Antibody substitutions at an interface with ribonuclease VapC

The target was the bacterial ribonuclease VapC: MAAPDGLLDTNILVYAFTTDPRCATAEKLLAKGCLVSVQGLNEFANVAHRKLGMSWSEIGDALTIIRTLCPRILPLDVETHAEAVAQAGRHGLSFYDALVIAAALRANCATLWSEDMQHGRIIDGRLRILNPFAVE

The starting antibody Fv, numbered sequentially along each chain, was: VH: QVQLVQSGAEVKKPGASVKVSCKASGYTFTDDLIHWVRQAPGQGLEWMGYIDPETDETKYNEKFKGKATMTSDTSASTAYMELSSLRSDDTAVYYCAREKNDLPALDYWGQGTTVTVSS VL: DIVMTQSPSTLSASVGDRVTITCKASQEISSVLAWYQQKPGKAPKLLISDASTLRSGVPSRFSGSGSGTEFTLTISSLQPDDFATYFCQQVVSFPWTFGQGTKLEIK

Computed backbone of the complex, before any changes:
């Protein structure tokens, strides 16, 4: 069975709703129809409210856009949480990074798109972390 | 310095098997992936798959599933690729190449192993 | 599969020329593209990673640019050592795929 496309980390989602120069690249990845995780949507809502000053109505509209462009949403469940604990211990990751990685691994993603993790890093020989802004 | 040294050229008959070795030096063998790439005579490069020597996890190009088997021996710092049920169109140069963690590219290549399949 | 299409397939040029080789991806690959040089009978050599990052030890006359689906490799002043075949490669999605190659020949 072919591996699914890449998973988008929260920072990619956030840039798509800003005026930052990285917005254009983030929008291209959203338009590609990558996967997102429930954990990523949760973190987006938190960052959008606390850091971007968005109202809950505006956040709701943004989340609808994200789900429309990226309809494959990966769940957050006990199995993903347990995998994240193992990943954090094995690779010395922050726990929220480990949650996103765990979601990607459980979905058999080949790629995790993230600015905040090391570009080109390979997890368990299965998942490659790529920074779409590595040259910007 | 990083070096990948492959086993020597092989001449085989159709139906036989061949196992190509790729001995790594100059880095910690289990830190990075070993990919295999083939090049048929006068042709371009074709990605076959990789092995992670740390976990023995493999990924194959679907075209080569059932044809190629990738393994490694961490105690010998050596990766292997076995080709089974050889046919004349398996005649090619087979390269091993390293993907360094944190570098999405193939930064060091073995010298290549020519496999010739003829009656 | 992501198809990588290089143009031209063959390029004739003289020492000192500026040459440009183009690589087009069938899907968005951001800037995650590598360029390789291969001389006859030799293994490929990595020149550029991430579309524009020059590998240590590669002459500065080589440069890469592009993002998304269109990429170029430029040699600013061709030297005798540069006559070879050049391949681009996407390293985003499995199977990893190479362009068909561009053979750079002496005119």
């Amino acid at each position: 069975m072919a591996a699914p496309d890449g998973l988008l980390d929260t920072n990619i989602l956030v840039y798509a709703f800003t005026t930052d120069p990285r917005c254009a690249t983030a929008e291209k990845l959203l338009a590609k129809g990558c996967l997102v995780s429930v954990q990523g949507l949760n973190e987006f809502a938190n960052v959008a409210h606390r850091k971007l000053g968005m109202s809950w109505s505006e956040i709701g509209d943004a989340l609808t856009i994200i789900r429309t462009l990226c309809p494959r949403i990966l769940p957050l469940d006990v199995e993903t949480h347990a995998e994240a604990v193992a990943q954090a211990g094995r690779h010395g990751l922050s726990f929220y990074d480990a949650l996103v990685i765990a979601a990607a691994l459980r979905a058999n993603c080949a790629t995790l798109w993230s600015e905040d993790m090391q570009h080109g890093r390979i997890i368990d020989g299965r998942l490659r972390i790529l920074n779409p802004f590595a040259v910007e | 310095q990083v070096q990948l040294v492959q086993s020597g050229a092989e001449v085989k008959k159709p139906g036989a098997s061949v196992k190509v070795s790729c001995k790594a030096s100059g880095y910690t063998f289990t830190d990075d992936l070993i990919h295999w790439v083939r090049q048929a005579p006068g042709q371009g490069l074709e990605w076959m798959g990789y092995i992670d020597p740390e976990t023995d996890e493999t990924k194959y190009n679907e075209k080569f599933k059932g044809k190629a088997t990738m393994t490694s021996d961490t105690s010998a710092s050596t990766a292997y690729m076995e080709l089974s049920s050889l046919r004349s169109d398996d005649t090619a140069v087979y390269y091993c190449a390293r993907e360094k963690n944190d570098l999405p590219a193939l930064d060091y290549w073995g010298q290549g192993t020519t496999v010739t399949v003829s009656s | 599969d992501i198809v990588m299409t290089q143009s031209p397939s063959t390029l004739s040029a003289s020492v000192g020329d500026r040459v440009t080789i183009t690589c087009k991806a069938s899907q968005e690959i951001s800037s995650v593209l590598a360029w390789y040089q291969q001389k006859p009978g030799k293994a490929p050599k990595l020149l550029i990673s991430d579309a524009s990052t020059l590998r240590s030890g590669v002459p500065s006359r080589f440069s890469g640019s592009g993002s998304g689906t269109e990429f170029t490799l430029t040699i600013s002043s061709l030297q005798p050592d540069d006559f070879a075949t050049y391949f681009c490669q996407q390293v985003v999605s499995f199977p990893w795929t190479f362009g068909q190659g561009t053979k750079l020949e002496i005119k």

All structures and binding effects described here were computed, and would need to be confirmed by experiment.

1. The first candidate carried light E28S/V32N. Light Glu28 had rested against target Lys28 and Lys32, with a backbone hydrogen bond to the latter, while light Val32 had touched target Trp113 and Leu130. Predicted binding was far weaker than for the start, which remained the running best. The complex could not be modelled reliably, and neither substitution could be singled out.

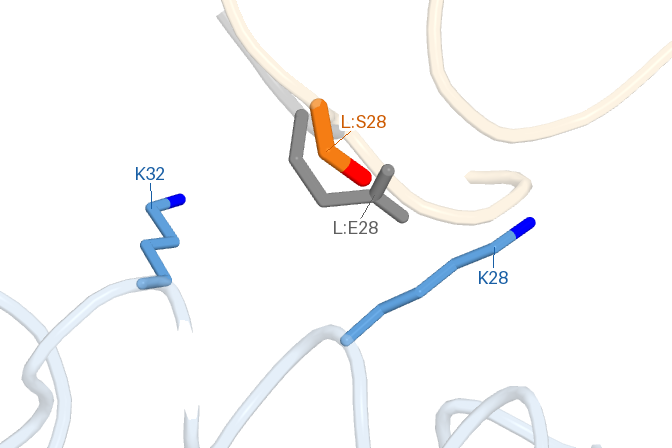
Light E28S is overlaid on the earlier pose near target Lys28 and Lys32, with the old side chain gray, the new one orange and the target residues blue. The close-ups each come from a single predicted structure, whose polar contacts are dashed; the text goes by what most predictions agree on, which may be fewer bonds.

2. Heavy E57V replaced a glutamate that lay against target Arg126. The candidate was superior by the score and became the running best. Valine touched the same arginine, so the contacts did not explain the gain, although the glutamate had offered no salt bridge to lose.

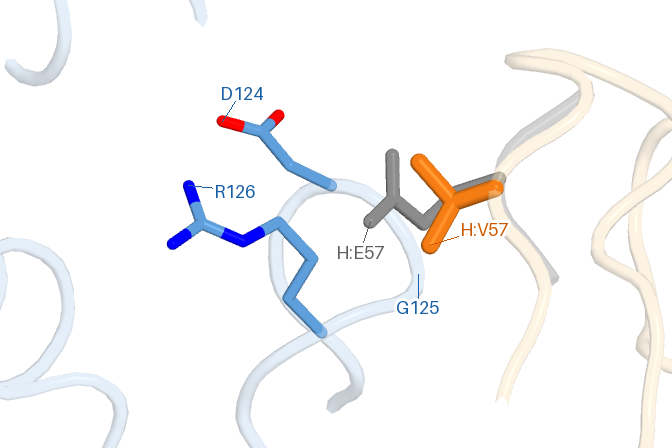
Heavy E57V is shown with target Asp124, Gly125 and Arg126.

3. In CDR-H3, heavy D102Y replaced an aspartate that touched target Gln118 and shared a backbone-to-backbone hydrogen bond with target Gly120. Predicted binding became far weaker, and the substitution was dropped. No dependable pose emerged; the aromatic ring was perhaps too bulky for a place where the two backbones met.

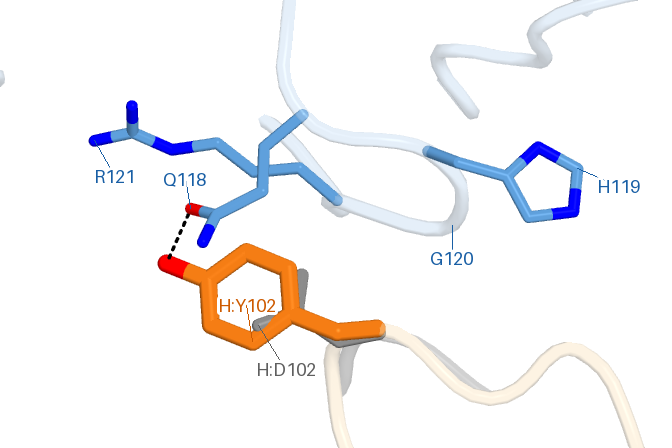
Heavy D102Y appears beside target Gln118, His119, Gly120 and Arg121.

4. Heavy D102G and light S93E changed that same aspartate together with a serine hydrogen-bonded to target Asp5. Predicted binding was stronger, and both substitutions were carried forward. Glycine gave up the contact with target Gln118 but kept the backbone bond, and neighbouring heavy Asn101 gained packing against target Ile122. Light Glu93 formed a salt bridge with target Lys32. A closer loop fit, the new charge pair or both could have accounted for the gain.

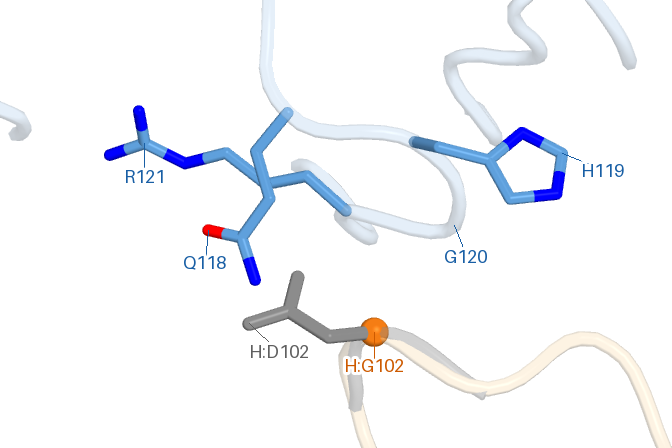
Heavy D102G is drawn with target residues Gln118 through Arg121.

5. Heavy G102A added a methyl group to the glycine bonded to target Gly120. This candidate proved inferior by the score, so glycine stayed. Alanine preserved the bond and reached target Gln118, but heavy Asn101 lost its packing against target Ile122. Even a small side chain seemed to hinder the seating of the loop, consistent with the larger penalty for tyrosine.

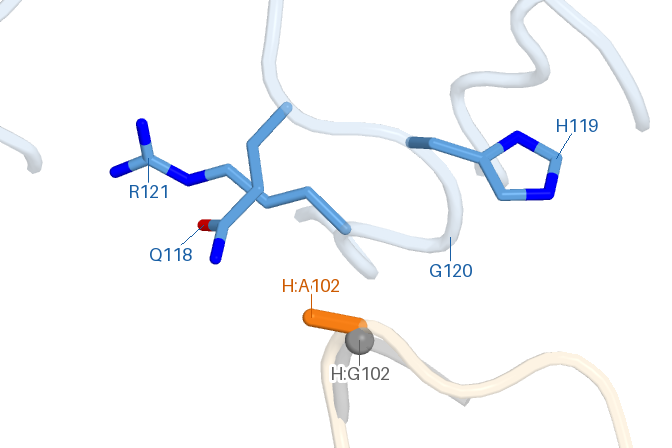
Heavy G102A is shown near target Gln118, His119, Gly120 and Arg121.

6. Heavy E99Q neutralized a glutamate that touched target Ile122 and formed a salt bridge with target Arg128. The result was far weaker predicted binding, and glutamate was retained. The candidate could not be placed with confidence. Because glutamine has nearly the same size and shape, loss of the charge pair was the likeliest cause.

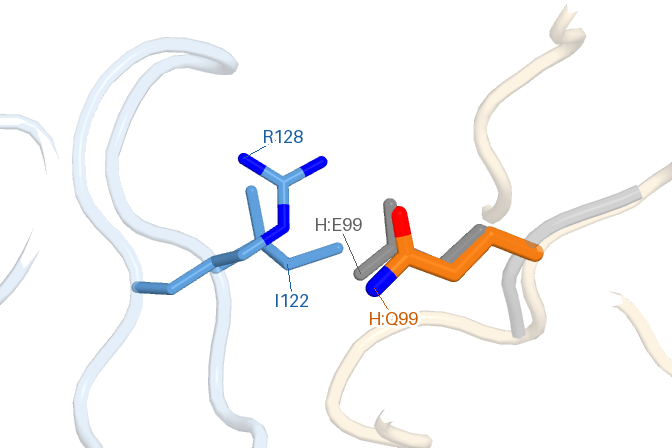
Heavy E99Q is overlaid on the earlier pose beside target Ile122 and Arg128.

7. Heavy G102A/P104Q altered both the glycine bonded to target Gly120 and a proline nestled against target His119, Gly120 and Leu130. By the score the pair was far inferior, and it was set aside. No reliable structure resulted. Since alanine alone had cost less, the glutamine probably added to the damage, perhaps by removing a ring that supplied nonpolar contact and stiffened the loop.

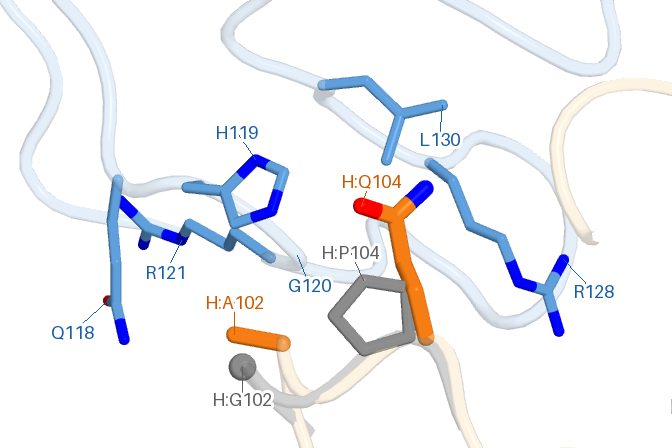
Heavy G102A/P104Q is overlaid on the earlier pose with target Gln118 through Arg121, Arg128 and Leu130.

8. Light V32S put a small polar residue in place of the valine touching target Trp113 and Leu130. Predicted binding was far weaker, leaving the running best unchanged. Although the pose was uncertain, serine probably covered these hydrophobic side chains poorly. A need for nonpolar contact would also fit the first candidate, which had asparagine here.

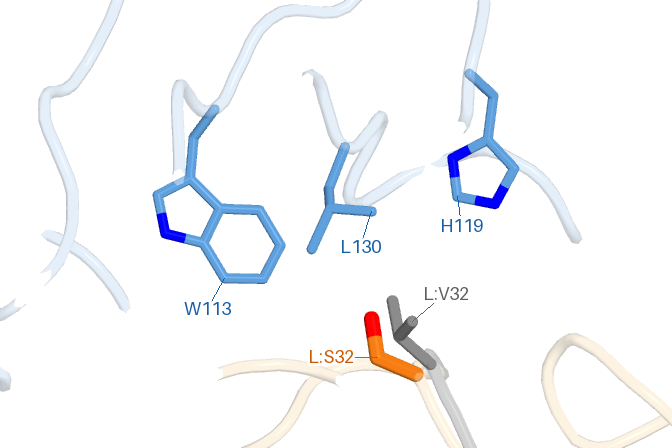
Light V32S is overlaid on the earlier pose near target Trp113, His119 and Leu130.

9. Light S30I replaced a serine that touched target Trp113 and Pro132 and hydrogen-bonded to the backbone of that proline. With stronger predicted binding, this candidate became the running best. Isoleucine lost the hydrogen bond, kept both packing contacts and extended to target Leu29. Elsewhere, heavy Thr55 settled against target Asp124 and light Glu28 regained packing against target Lys32, while light Ser31 parted from target Val135. Fuller coverage of the hydrophobic patch apparently outweighed the lost bond.

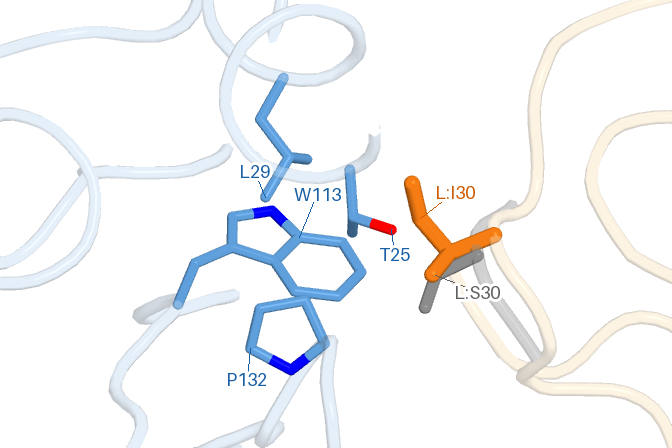
Light S30I is shown among target Thr25, Leu29, Trp113 and Pro132.

10. Light E28S/W96F shortened the glutamate beside target Lys28 and Lys32 and reduced the aromatic ring lying against target Arg128. The candidate was far inferior by the score and was not kept. Serine held only the backbone bond to target Lys32, while phenylalanine still met the arginine. Packing was also lost between heavy Pro104 and target Gly120 and between light Phe94 and target Arg128, although light Glu93 recovered a lapsed salt bridge to target Lys32. Either smaller side chain might have loosened the fit.

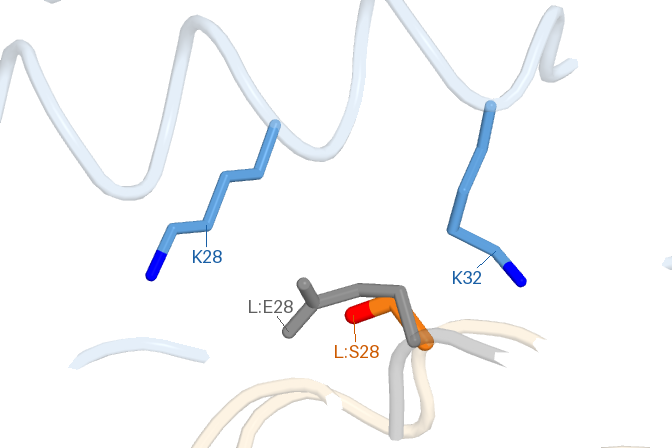
Light E28S appears with target Lys28 and Lys32.

11. Light E28G, made alone, removed the side chain that lay along those two target lysines. Predicted binding was far weaker, so glutamate stayed. Glycine only grazed target Lys32, without the backbone bond. The glutamate probably contributed both length for packing and a complementary charge, and glycine may also have made the loop too flexible.

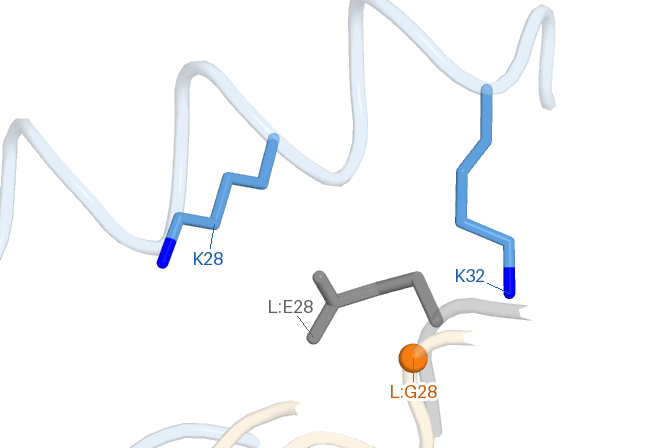
Light E28G is drawn beside target Lys28 and Lys32.

12. Heavy N101W replaced an asparagine that both touched target Ile122 and hydrogen-bonded to its backbone. Far inferior by the score, the candidate was discarded. It gave no trustworthy pose, but tryptophan was presumably too large to reproduce the close approach of a small amide.

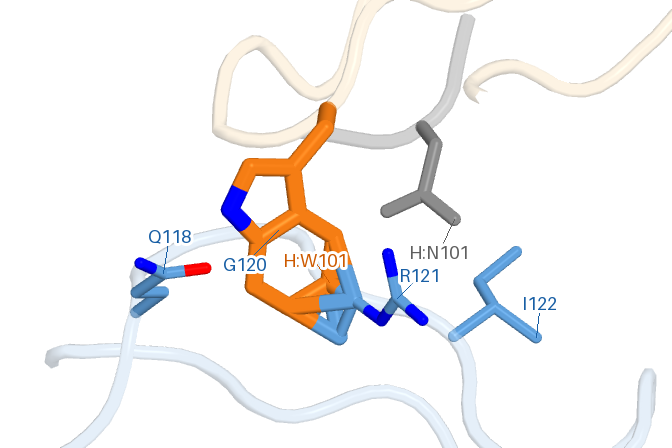
Heavy N101W is shown with target Gln118, Gly120, Arg121 and Ile122.

13. Heavy L33N exchanged the leucine against target Ile122 for a polar residue of similar size. Predicted binding was weaker, and leucine was kept. Asparagine made only glancing contact with target Ile122, Gly125 and Arg128. Heavy Tyr50 gained a hydrogen bond to that arginine and light Ile30 reached target Thr25, but light Trp96 and heavy Thr55 lost their packing. The target isoleucine appeared to prefer a nonpolar partner.

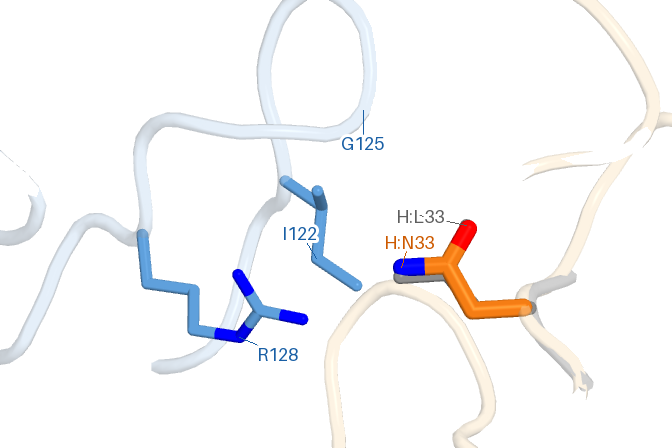
Heavy L33N appears near target Ile122, Gly125 and Arg128.

14. Light E93P replaced a glutamate that, in the running best, sat near the like charge of target Asp5. The score placed this candidate as inferior, and glutamate remained. Proline made no steady target contact. Light Glu28 gained a salt bridge to target Lys28, but packing was lost between light Glu28 and target Lys32, light Val32 and target Trp113, and heavy Val57 and target Arg126. Proline's constrained backbone may have shifted the fit enough to outweigh any relief of repulsion.

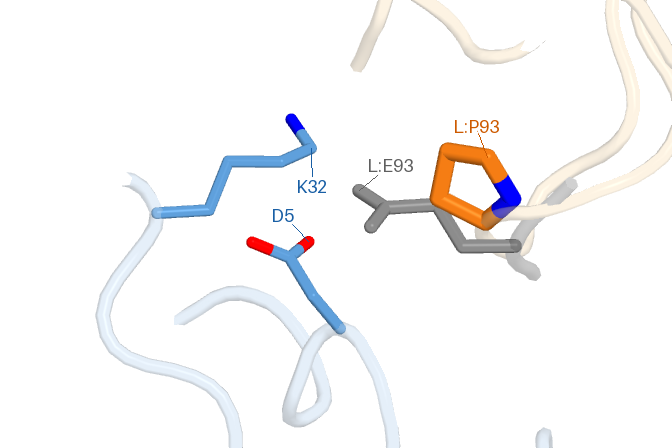
Light E93P is shown with target Asp5 and Lys32.

15. Heavy Y50F removed the hydroxyl from a tyrosine that rested on target Gly125 and hydrogen-bonded to its backbone. Predicted binding turned out far weaker, and tyrosine was retained. Phenylalanine merely brushed target Gly125 and Arg128, and heavy Thr55 lost contact with target Asp124. The hydroxyl's bond probably held the ring, and the surrounding CDR-H2, against this target loop.

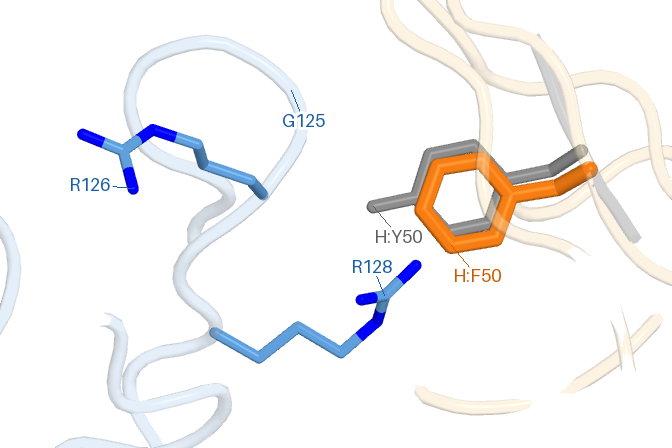
Heavy Y50F is drawn near target Gly125, Arg126 and Arg128.

16. Light S52R/T53L enlarged two CDR-L2 residues that scarcely reached target Val135. Predicted binding was essentially unchanged, and the pair was not adopted. Both new side chains packed against that valine, suggesting that extra contact at this edge of the site offered little net benefit.

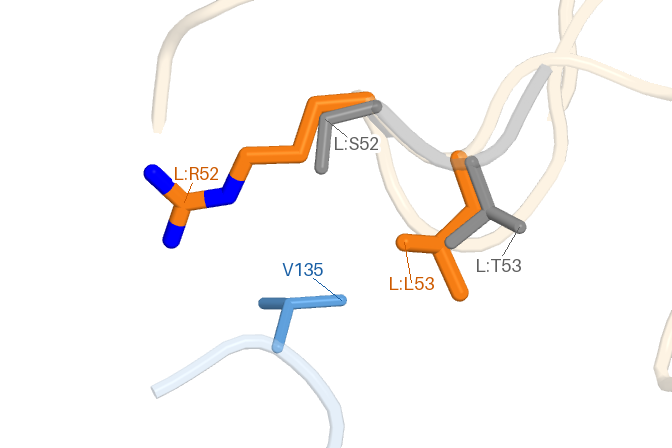
Light S52R/T53L appears beside target Val135.

17. Heavy L103Y replaced a leucine in only marginal contact with target Gly120. The candidate was inferior by the score and was not carried forward. Tyrosine made the same faint contact. Light Ser31 gained contact with target Val135, but heavy Val57 left target Arg126, light Phe94 left target Ala110, and light Val92 lost its backbone bond to target Thr111. The effect was probably indirect, perhaps through the positioning of neighbouring loops.

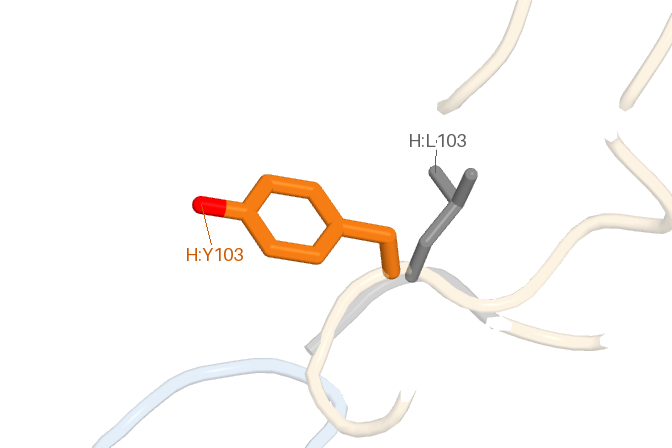
Heavy L103Y is shown with no target residue close enough to be drawn.

The best design overall was the ninth candidate, which combined heavy E57V/D102G with light S30I/S93E. Its predicted binding was far stronger than that of the start, and its interface was modelled with confidence.

Its sequence was: VH: QVQLVQSGAEVKKPGASVKVSCKASGYTFTDDLIHWVRQAPGQGLEWMGYIDPETDVTKYNEKFKGKATMTSDTSASTAYMELSSLRSDDTAVYYCAREKNGLPALDYWGQGTTVTVSS VL: DIVMTQSPSTLSASVGDRVTITCKASQEIISVLAWYQQKPGKAPKLLISDASTLRSGVPSRFSGSGSGTEFTLTISSLQPDDFATYFCQQVVEFPWTFGQGTKLEIK

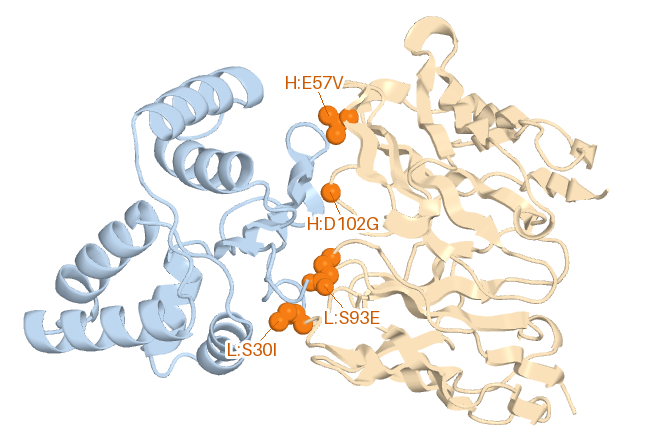
The final complex is shown with the target pale blue, the binder pale orange and the side chains that differ from the start as orange spheres.

The predictions favored a heavy chain that met the target segment from Gly120 to Arg128 with precise polar contacts: the charge of heavy Glu99 for target Arg128, and the hydroxyl of heavy Tyr50 and small amide of heavy Asn101 for the target backbone. Nonpolar heavy Leu33, Val57 and Pro104 supplied packing around them. Glycine was preferred at heavy position 102, where the two backbones met.

On the light chain, the predictions favored branched hydrophobic side chains at positions 30 and 32, over the patch around target Trp113, and glutamate at position 28, beside the target lysines. Light Phe94 and Trp96 lay against target Arg128, although their individual contributions were not isolated. The changes to avoid were added bulk at heavy positions 101 to 103, polar replacements at heavy position 33 or light position 32, proline at light position 93, and removal of the charge of heavy Glu99, the hydroxyl of heavy Tyr50 or the side chain of light Glu28.